The target is an acyl carrier protein from Xanthocytophaga: MSQILQQLREILKEHFLIQSSVVQPSKTFESDLGMSSLEFTELVVYLEDTYNIQLSDMDLSRVRNVRDLIWCVEQTVK

The starting binder is a nanobody: QVQLQESGGGLVQAGGSLRLSCAKSGRPVSLSAMGWFRQAPGKEREFVAAIRLSRDITNYADSVKGRFTILRDKGMNTAYLQMNSLEPEDTAVYYCAARPPSTKGRPGEVFWGQGTQVTVSS

Modelled complex:
């Protein structure tokens, strides 16, 4: 489990009121975590600021679950 | 500005129950989520429970699952935390938190209450 997962859990807890333990790689942002598309966009802004990166709309359109987002951040950081 | 006021705290014996309330006042702002955090002396503030208001999705810290229940009224001016089977380790100041709906392209601000003391004696 990556350092990105730990950072994602902190952001979701502090800014979205989502408990860290429910944030697991297979969980979907919409169905499992109850996030709207606008909330997801907001989360992406937090991650982009944290890692000083930009995530493309094309890459983000393929993100459904926590694992997908972590992978996108990992590939962009590298 | 949005104001959150907690109530219902106090002193209770281990095994007892309390119900905390959090009332929203001030500006008439809708909310996307409400929740509870707590802070014991010398410790970091920790998540307790939250409810996401669009579909009533609840989540709880592992340490309180099965003992605490987060509830809301349908008008969403008030959230409650029912705390059962209280333990001395639950002693803390409990803070209500609320989050407004997201707006496009801008992170939202979480609103916090002043806190209410819960003390559980052995």
């Amino acid at each position: 489990m990556s350092q990105i997962l730990q950072q994602l859990r902190e952001i979701l807890k502090e800014h979205f009121l989502i408990q860290s333990s429910v944030v697991q790689p297979s969980k979907t942002f919409e169905s499992d975590l109850g996030m709207s598309s606008l909330e997801f966009t907001e989360l992406v802004v937090y991650l982009e600021d944290t890692y000083n990166i930009q995530l493309s709309d094309m890459d983000l359109s393929r993100v459904r679950n926590v694992r997908d987002l972590i992978w996108c951040v990992e590939q962009t950081v590298k | 500005q949005v104001q959150l006021q907690e109530s219902g705290g106090g002193l209770v014996q281990a095994g007892g129950s309390l119900r905390l309330s959090c009332a929203k006042s001030g500006r008439p702002v809708s909310l996307s989520a409400m929740g509870w955090f707590r802070q014991a002396p010398g410790k970091e503030r920790e998540f307790v429970a939250a409810i996401r208001l669009s579909r009533d999705i609840t989540n709880y810290a592992d340490s309180v699952k099965g003992r605490f229940t987060i509830l809301r009224d349908k008008g969403m001016n008030t959230a409650y935390l029912q705390m059962n089977s209280l333990e001395p380790e639950d002693t803390a100041v409990y803070y209500c938190a609320a989050r407004p709906p997201s707006t496009k392209g801008r992170p939202g601000e979480v609103f916090w209450g002043q806190g209410t003391q819960v003390t559980v004696s052995s």

The site centers on a target loop containing L17, I18 and Q19, next to a helical stretch with K13, H15 and F16. It extends past G34 to a helix bearing L38, E39, E42, V45 and Y46. The binder meets this surface with its framework, CDR2 and CDR3. Residues are numbered sequentially along each chain, without an antibody numbering scheme. All structures and changes in binding here come from computation, not experiment. Each variant is built on the incumbent, the best design so far, and compared with it.

The first variant is I57M+E109H. Binder I57, in CDR2, only grazes target G34, and E109, in CDR3, has no stable contact. Incorporating the pair is predicted to boost affinity, and this variant becomes the incumbent. M57 packs against target L33 and G34, while H109 still makes no steady contact. The flexible methionine may fit the loop better, and removing a negative charge may help near an acidic target, but their contributions cannot be separated.

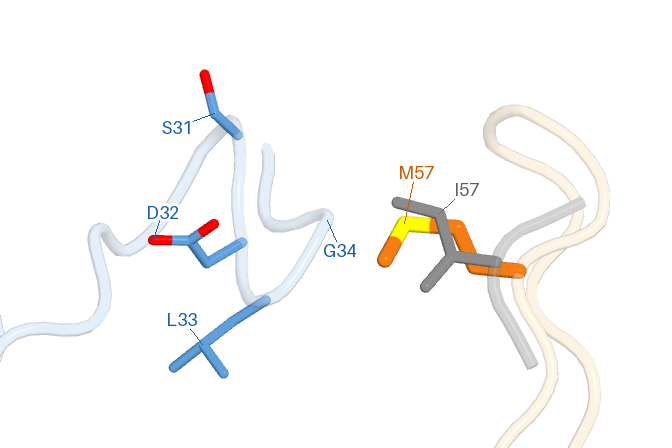
I57M beside target S31, D32, L33 and G34, with the old side chain in gray, the new one in orange and target residues in blue. The close-ups each come from a single predicted structure, whose polar contacts are dashed; only those that persist from model to model count as bonds in the text.

S102T+K104R alters CDR3. S102 lies against target L38 and E39 and hydrogen-bonds to E42, while K104 brushes L38. The variant's predicted affinity decreases. T102 keeps the hydrogen bond and packs against L38 and E42, and R104 remains marginal. Binder R55 loses its hydrogen bond to the backbone of target S31, so these conservative changes may shift the fit some distance away.

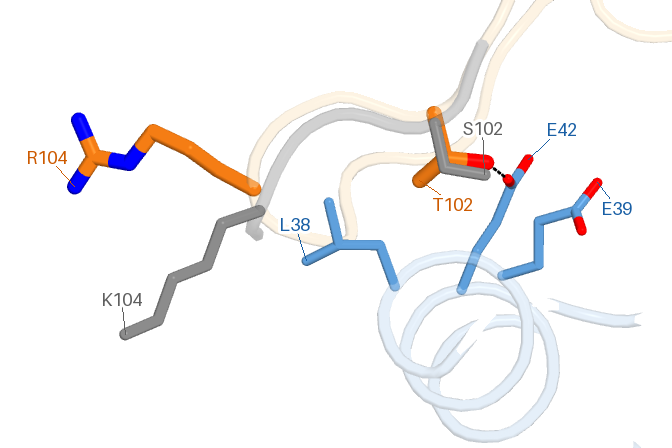
S102T+K104R near target L38, E39 and E42.

R52A+P107N changes both CDR2 and CDR3. R52 hydrogen-bonds to the backbone of target F16 and G34, packs against I18 and forms a salt bridge with E39. P107 rests on target Y46. The pair is expected to leave the binder holding the target far less tightly. No reliable bound structure emerges. Alanine cannot replace the arginine's polar bonds, and asparagine lacks proline's rigidity, so either could contribute.

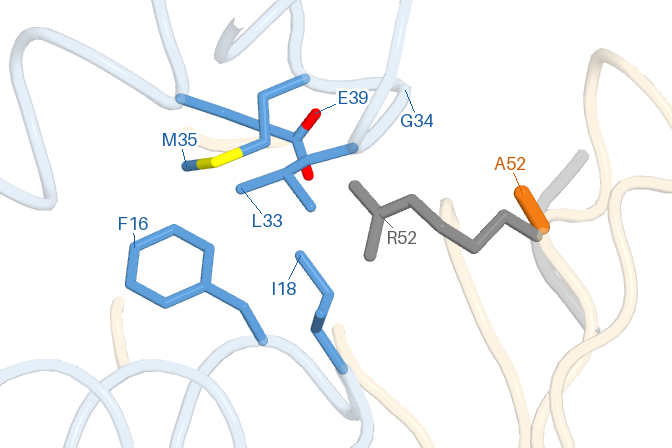
R52A, laid onto the incumbent's pose, with target F16, I18, G34 and E39.

S102P acts alone on the serine that hydrogen-bonds to target E42. Incorporating it is predicted to reduce affinity. P102 packs against target L38, E39 and E42, but proline has no hydrogen to donate, and the bond from binder R55 to target S31 is again lost. The missing bonds or a more constrained loop could explain the decline.

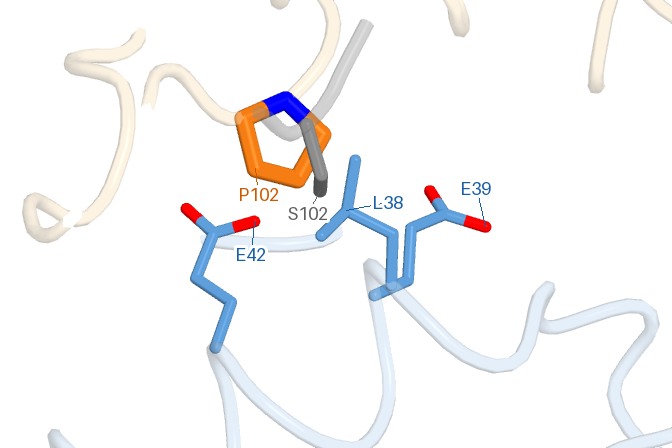
S102P beside target L38, E39 and E42.

R52V replaces only the arginine linking target F16, G34 and E39. The variant's computed affinity falls sharply, and its position on the target becomes uncertain. Valine is short and nonpolar, so it presumably can neither reach the backbone carbonyls nor balance the glutamate's charge.

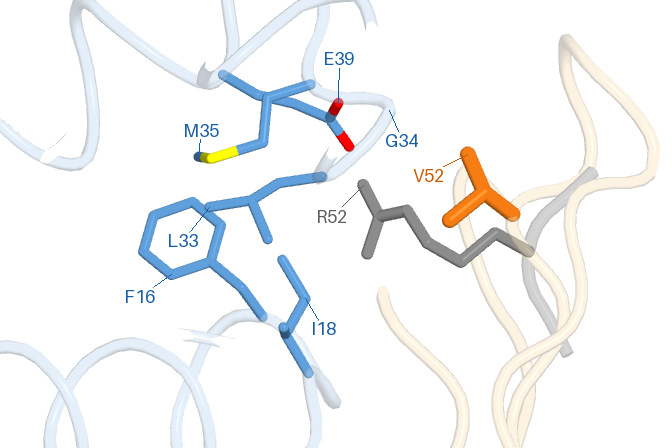
R52V with target F16, I18, G34 and E39.

In R55K+V110F, the CDR2 arginine being replaced hydrogen-bonds to the backbone of target S31, and the CDR3 valine packs against target H15. The modelled binder holds the target much less tightly. K55 merely grazes target E30, while F110 spreads over E14, H15 and L17. Binder A33 gains contact with target L17, but framework F37 loses target K13. The larger ring may displace the framework, or lysine may be a poor substitute for arginine's hydrogen bonding.

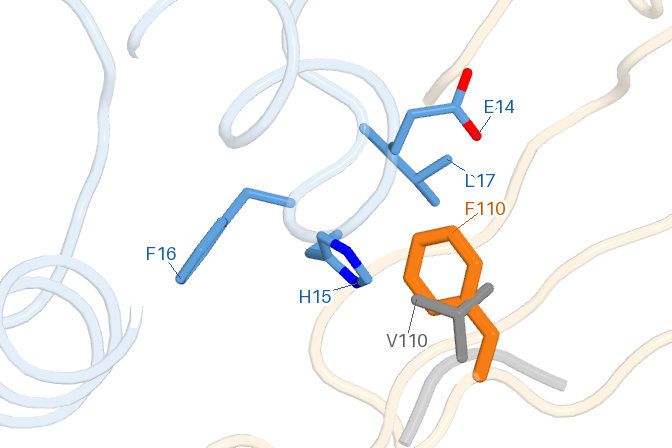
V110F against target E14, H15, F16 and L17.

G35D+P107S changes a CDR1 glycine at the edge of target L17 and the proline resting on target Y46. Incorporating both is predicted to reduce affinity greatly. The complex cannot be modelled with confidence. Aspartate would put a charge beside a hydrophobic side chain, and serine may loosen CDR3. Both P107 replacements come with another mutation, so the proline's own importance is unresolved.

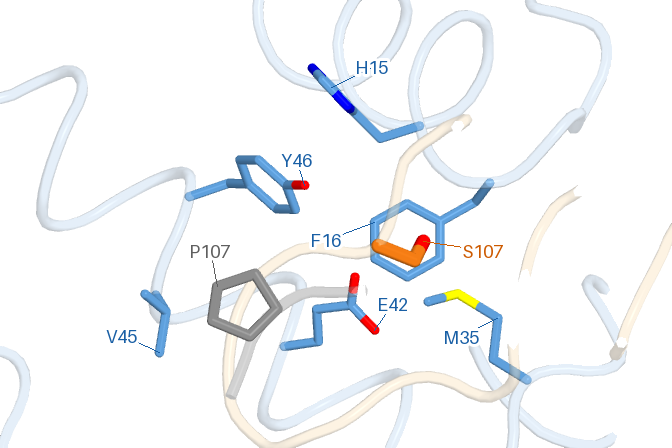
P107S, laid onto the incumbent's pose, near target E42, V45 and Y46.

R99H+V110W changes the CDR3 residues that contact target H15. R99 hydrogen-bonds to its backbone, packs against F16 and forms salt bridges with E39 and E42, while V110 packs against the histidine. The variant's predicted affinity decreases steeply, with no dependable binding geometry. Histidine is shorter than arginine and mostly neutral, and tryptophan may be too bulky for the valine's place.

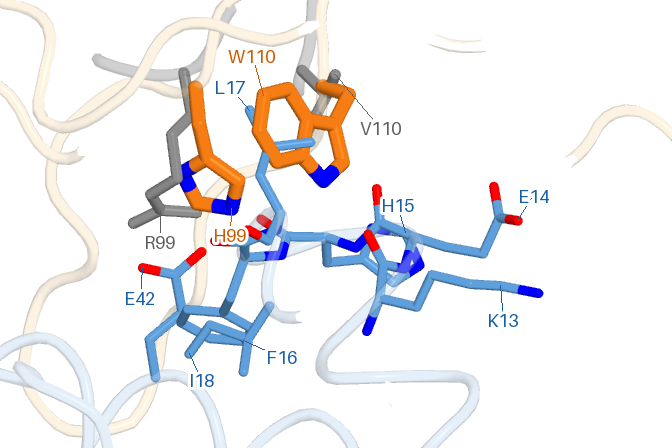
R99H+V110W, laid onto the incumbent's pose, with target H15, F16, L17 and E42.

R99T replaces the same arginine, with its bonds to target H15, E39 and E42, and leaves V110 intact. It is expected to leave the binder gripping far more weakly. Again no convincing complex is found. Changing this position alone is therefore enough, probably because threonine has neither the reach nor the charge to engage the glutamates.

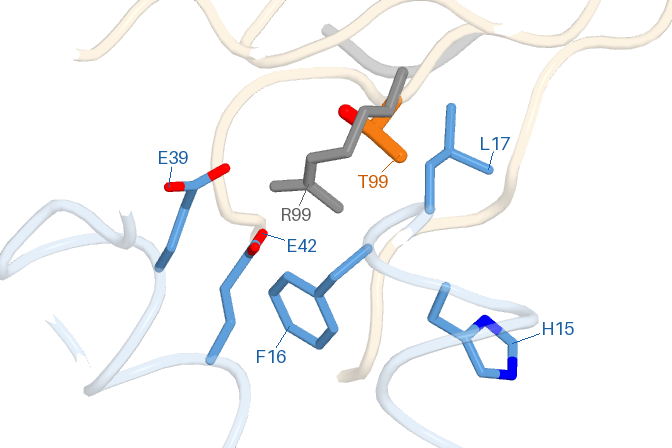
R99T with target H15, F16, E39 and E42.

S32T+S54K changes serines at the rim: S32, in CDR1, is in slight contact with target E39, and S54, in CDR2, with target G34. Incorporating the pair lowers predicted affinity. T32 stays marginal and K54 finds no lasting partner. Binder A33 gains target L17, while binder S102 loses target E39. These small shifts give no clear cause, but adding positive charge evidently does not guarantee a benefit.

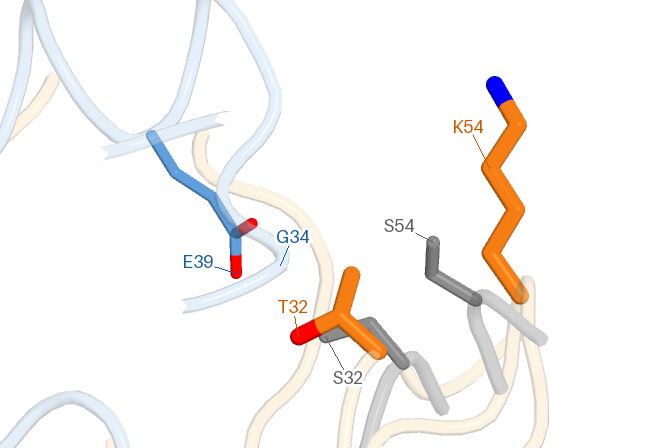
S32T+S54K near target G34 and E39.

In N59Q+S102K, CDR2 residue N59 packs against target Q19 and hydrogen-bonds to its backbone, and S102 contacts target L38, E39 and E42. The variant's computed affinity decreases. Q59 keeps the backbone bond but packs against target I18, and K102 touches E42 without forming a salt bridge. Elsewhere, binder S32, A33 and R52 gain contacts, including a hydrogen bond from S32 to target E39, while binder F47, M57 and G108 lose some. The longer side chains seem to rearrange the interface at a net cost.

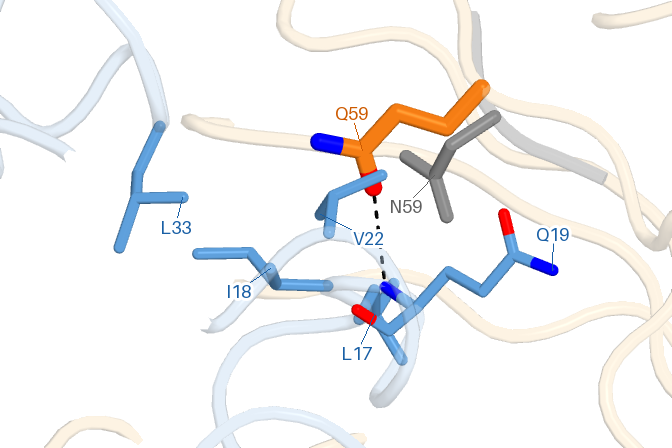
N59Q beside target L17, I18 and Q19.

R52S puts a small polar residue in place of the arginine that bonds to target F16, G34 and E39. In the prediction, this leaves the binder attached much less tightly, and without a well-defined pose. A hydroxyl can donate a hydrogen bond, but it is probably too close to the binder's backbone to reach the arginine's partners.

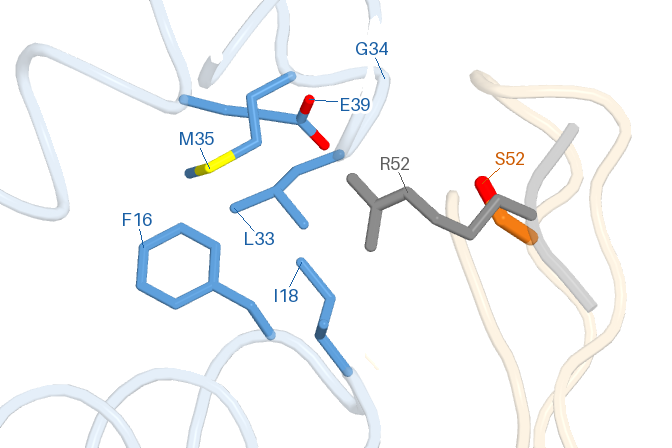
R52S with target F16, G34, M35 and E39.

R52P exchanges that arginine, which also packs against target I18, for a rigid ring. Incorporating it is predicted to cause a large loss of affinity. The binder again has no trustworthy placement. Proline supplies none of the polar bonds and may also distort CDR2.

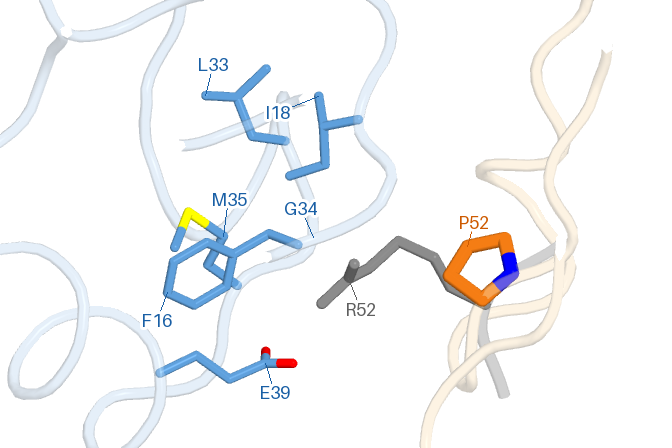
R52P with target F16, I18, G34 and E39.

R52G+G108M removes the same side chain and adds one at CDR3 residue G108, whose backbone hydrogen-bonds to target E42 and Y46. The variant's predicted affinity decreases, though less than with the other R52 replacements. G52 makes no stable contact, and M108 keeps only the bond to E42. Binder R55 loses target S31, and binder M57 loses target L33. Losing the arginine's bonds is plausibly costly here too, but the contacts do not explain why this complex survives.

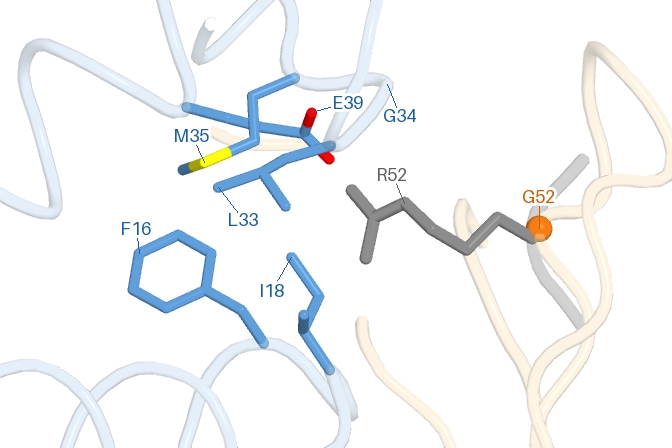
R52G with target F16, I18, G34 and E39.

L53F+P101A changes a CDR2 leucine and a CDR3 proline, neither in steady contact with the target. The pair is expected to leave the binder holding on more tightly, and the variant becomes the incumbent, retaining I57M+E109H. Neither new residue makes a steady contact either. However, binder R99 now also packs against target L17, while binder S102 loses target E39. The benefit may be indirect, through loop shape, and cannot be assigned to either mutation.

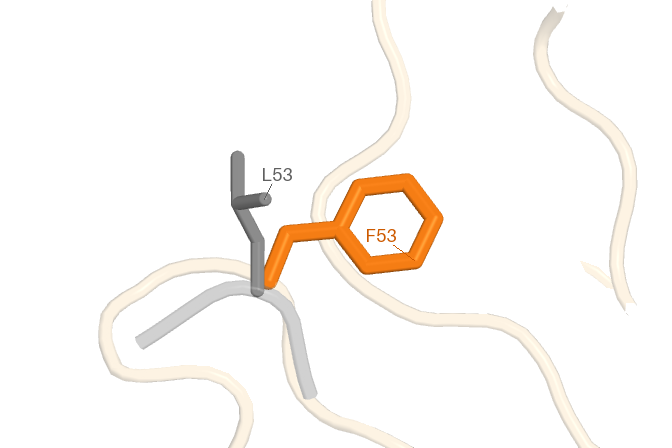
L53F, with no target residue close enough to be drawn.

G105Y replaces a CDR3 glycine that lightly brushes target L38, T41, E42 and V45. Incorporating it is predicted to boost affinity, so it joins the incumbent. Y105 itself has no stable target contact. Instead, the backbone of binder G108 gains a hydrogen bond to target H15, while binder S102 loses its packing with L38 and its bond to E42. Replacing a flexible glycine probably favors a different CDR3 conformation. The serine's bond is thus dispensable here, which cautions against blaming it alone for the S102P result.

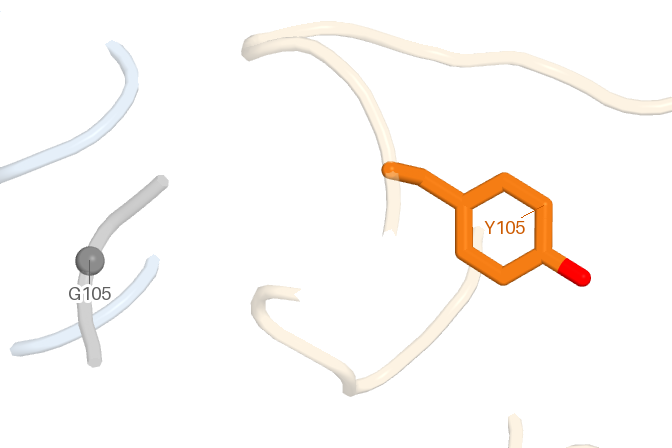
G105Y, with the old binder laid onto the new pose and no target residue close enough to be drawn.

A33Y+R99Y introduces tyrosines around target L17. A33, in CDR1, only just reaches this leucine, while R99 packs against it and F16 and bonds to H15, E39 and E42. The variant's computed affinity drops greatly, and no credible complex results. Y99 cannot form salt bridges, which could suffice as an explanation, and Y33 may also crowd the leucine.

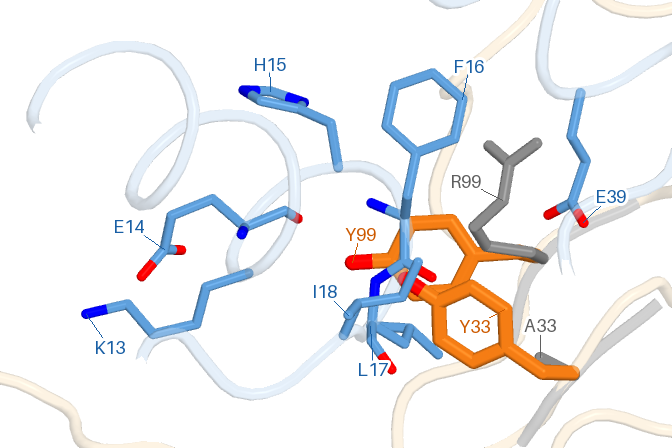
A33Y+R99Y, laid onto the incumbent's pose, with target H15, F16, L17 and E39.

R99E reverses the charge of the residue paired with target E39 and E42. It is expected to leave the binder far less tightly bound. The model settles on no reliable arrangement. A glutamate would probably repel both former partners, and its carboxylate cannot donate a hydrogen bond to the backbone of target H15.

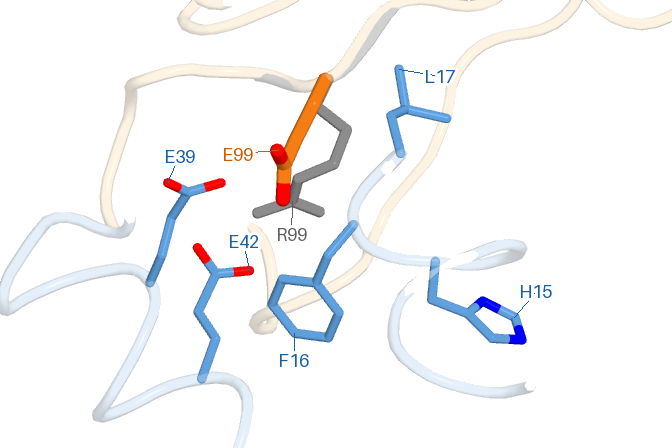
R99E, laid onto the incumbent's pose, with target H15, F16, E39 and E42.

V110S changes only the valine that packs against target H15. Incorporating it is predicted to reduce affinity sharply. S110 just skims target E14 and H15, and binder G108 loses its backbone bond to target E42. Valine's compact nonpolar surface appears to help seat CDR3. The variants with larger residues here also fare poorly, consistent with a close size requirement, although each carries a second mutation.

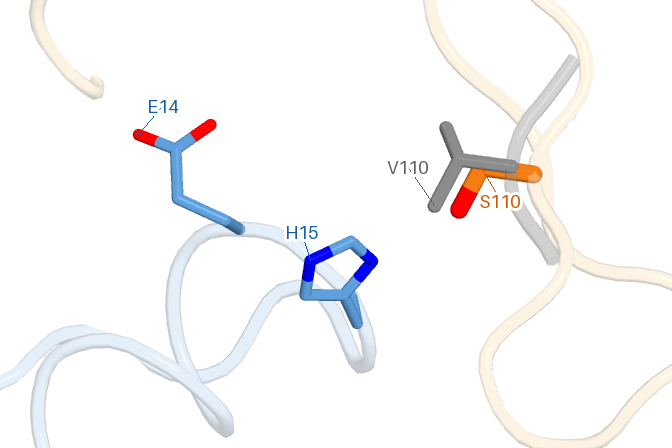
V110S beside target E14 and H15.

The best design overall carries L53F+I57M+P101A+G105Y+E109H. It is predicted to bind far better than the starting nanobody, with a confidently modelled interface. Its sequence is: QVQLQESGGGLVQAGGSLRLSCAKSGRPVSLSAMGWFRQAPGKEREFVAAIRFSRDMTNYADSVKGRFTILRDKGMNTAYLQMNSLEPEDTAVYYCAARPASTKYRPGHVFWGQGTQVTVSS

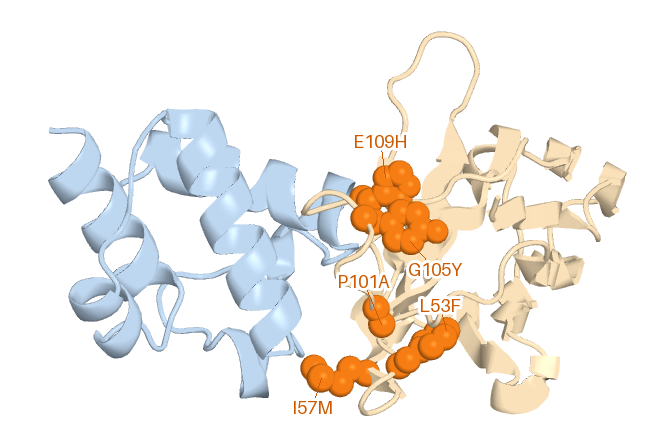
The final complex, with the target in pale blue, the binder in pale orange and side chains that differ from the start as orange spheres.

For this target, the predictions favor arginines at binder positions 52 and 99. Each combines a long reach with positive charge and hydrogen bonding: R52 ties the target's F16 and G34 backbone to E39, and R99 ties the H15 backbone to E39 and E42. They also favor a compact hydrophobic residue, valine, at position 110 against target H15. Around this core, binder F37, F47, A50 and A97 provide a nonpolar bed for target L17, and R55, N59 and G108 bond to the target's edges, though these roles are not tested individually.

The predicted gains come from the periphery: methionine at 57 beside target G34, and mutations at 53, 101, 105 and 109 that make no steady contact and may act through loop shape or charge. Of these, only G105Y is tested alone. The predictions argue against replacing either central arginine or making position 110 small and polar. Less firmly, they argue against replacing S102 or P107 and against placing bulk or charge beside target L17.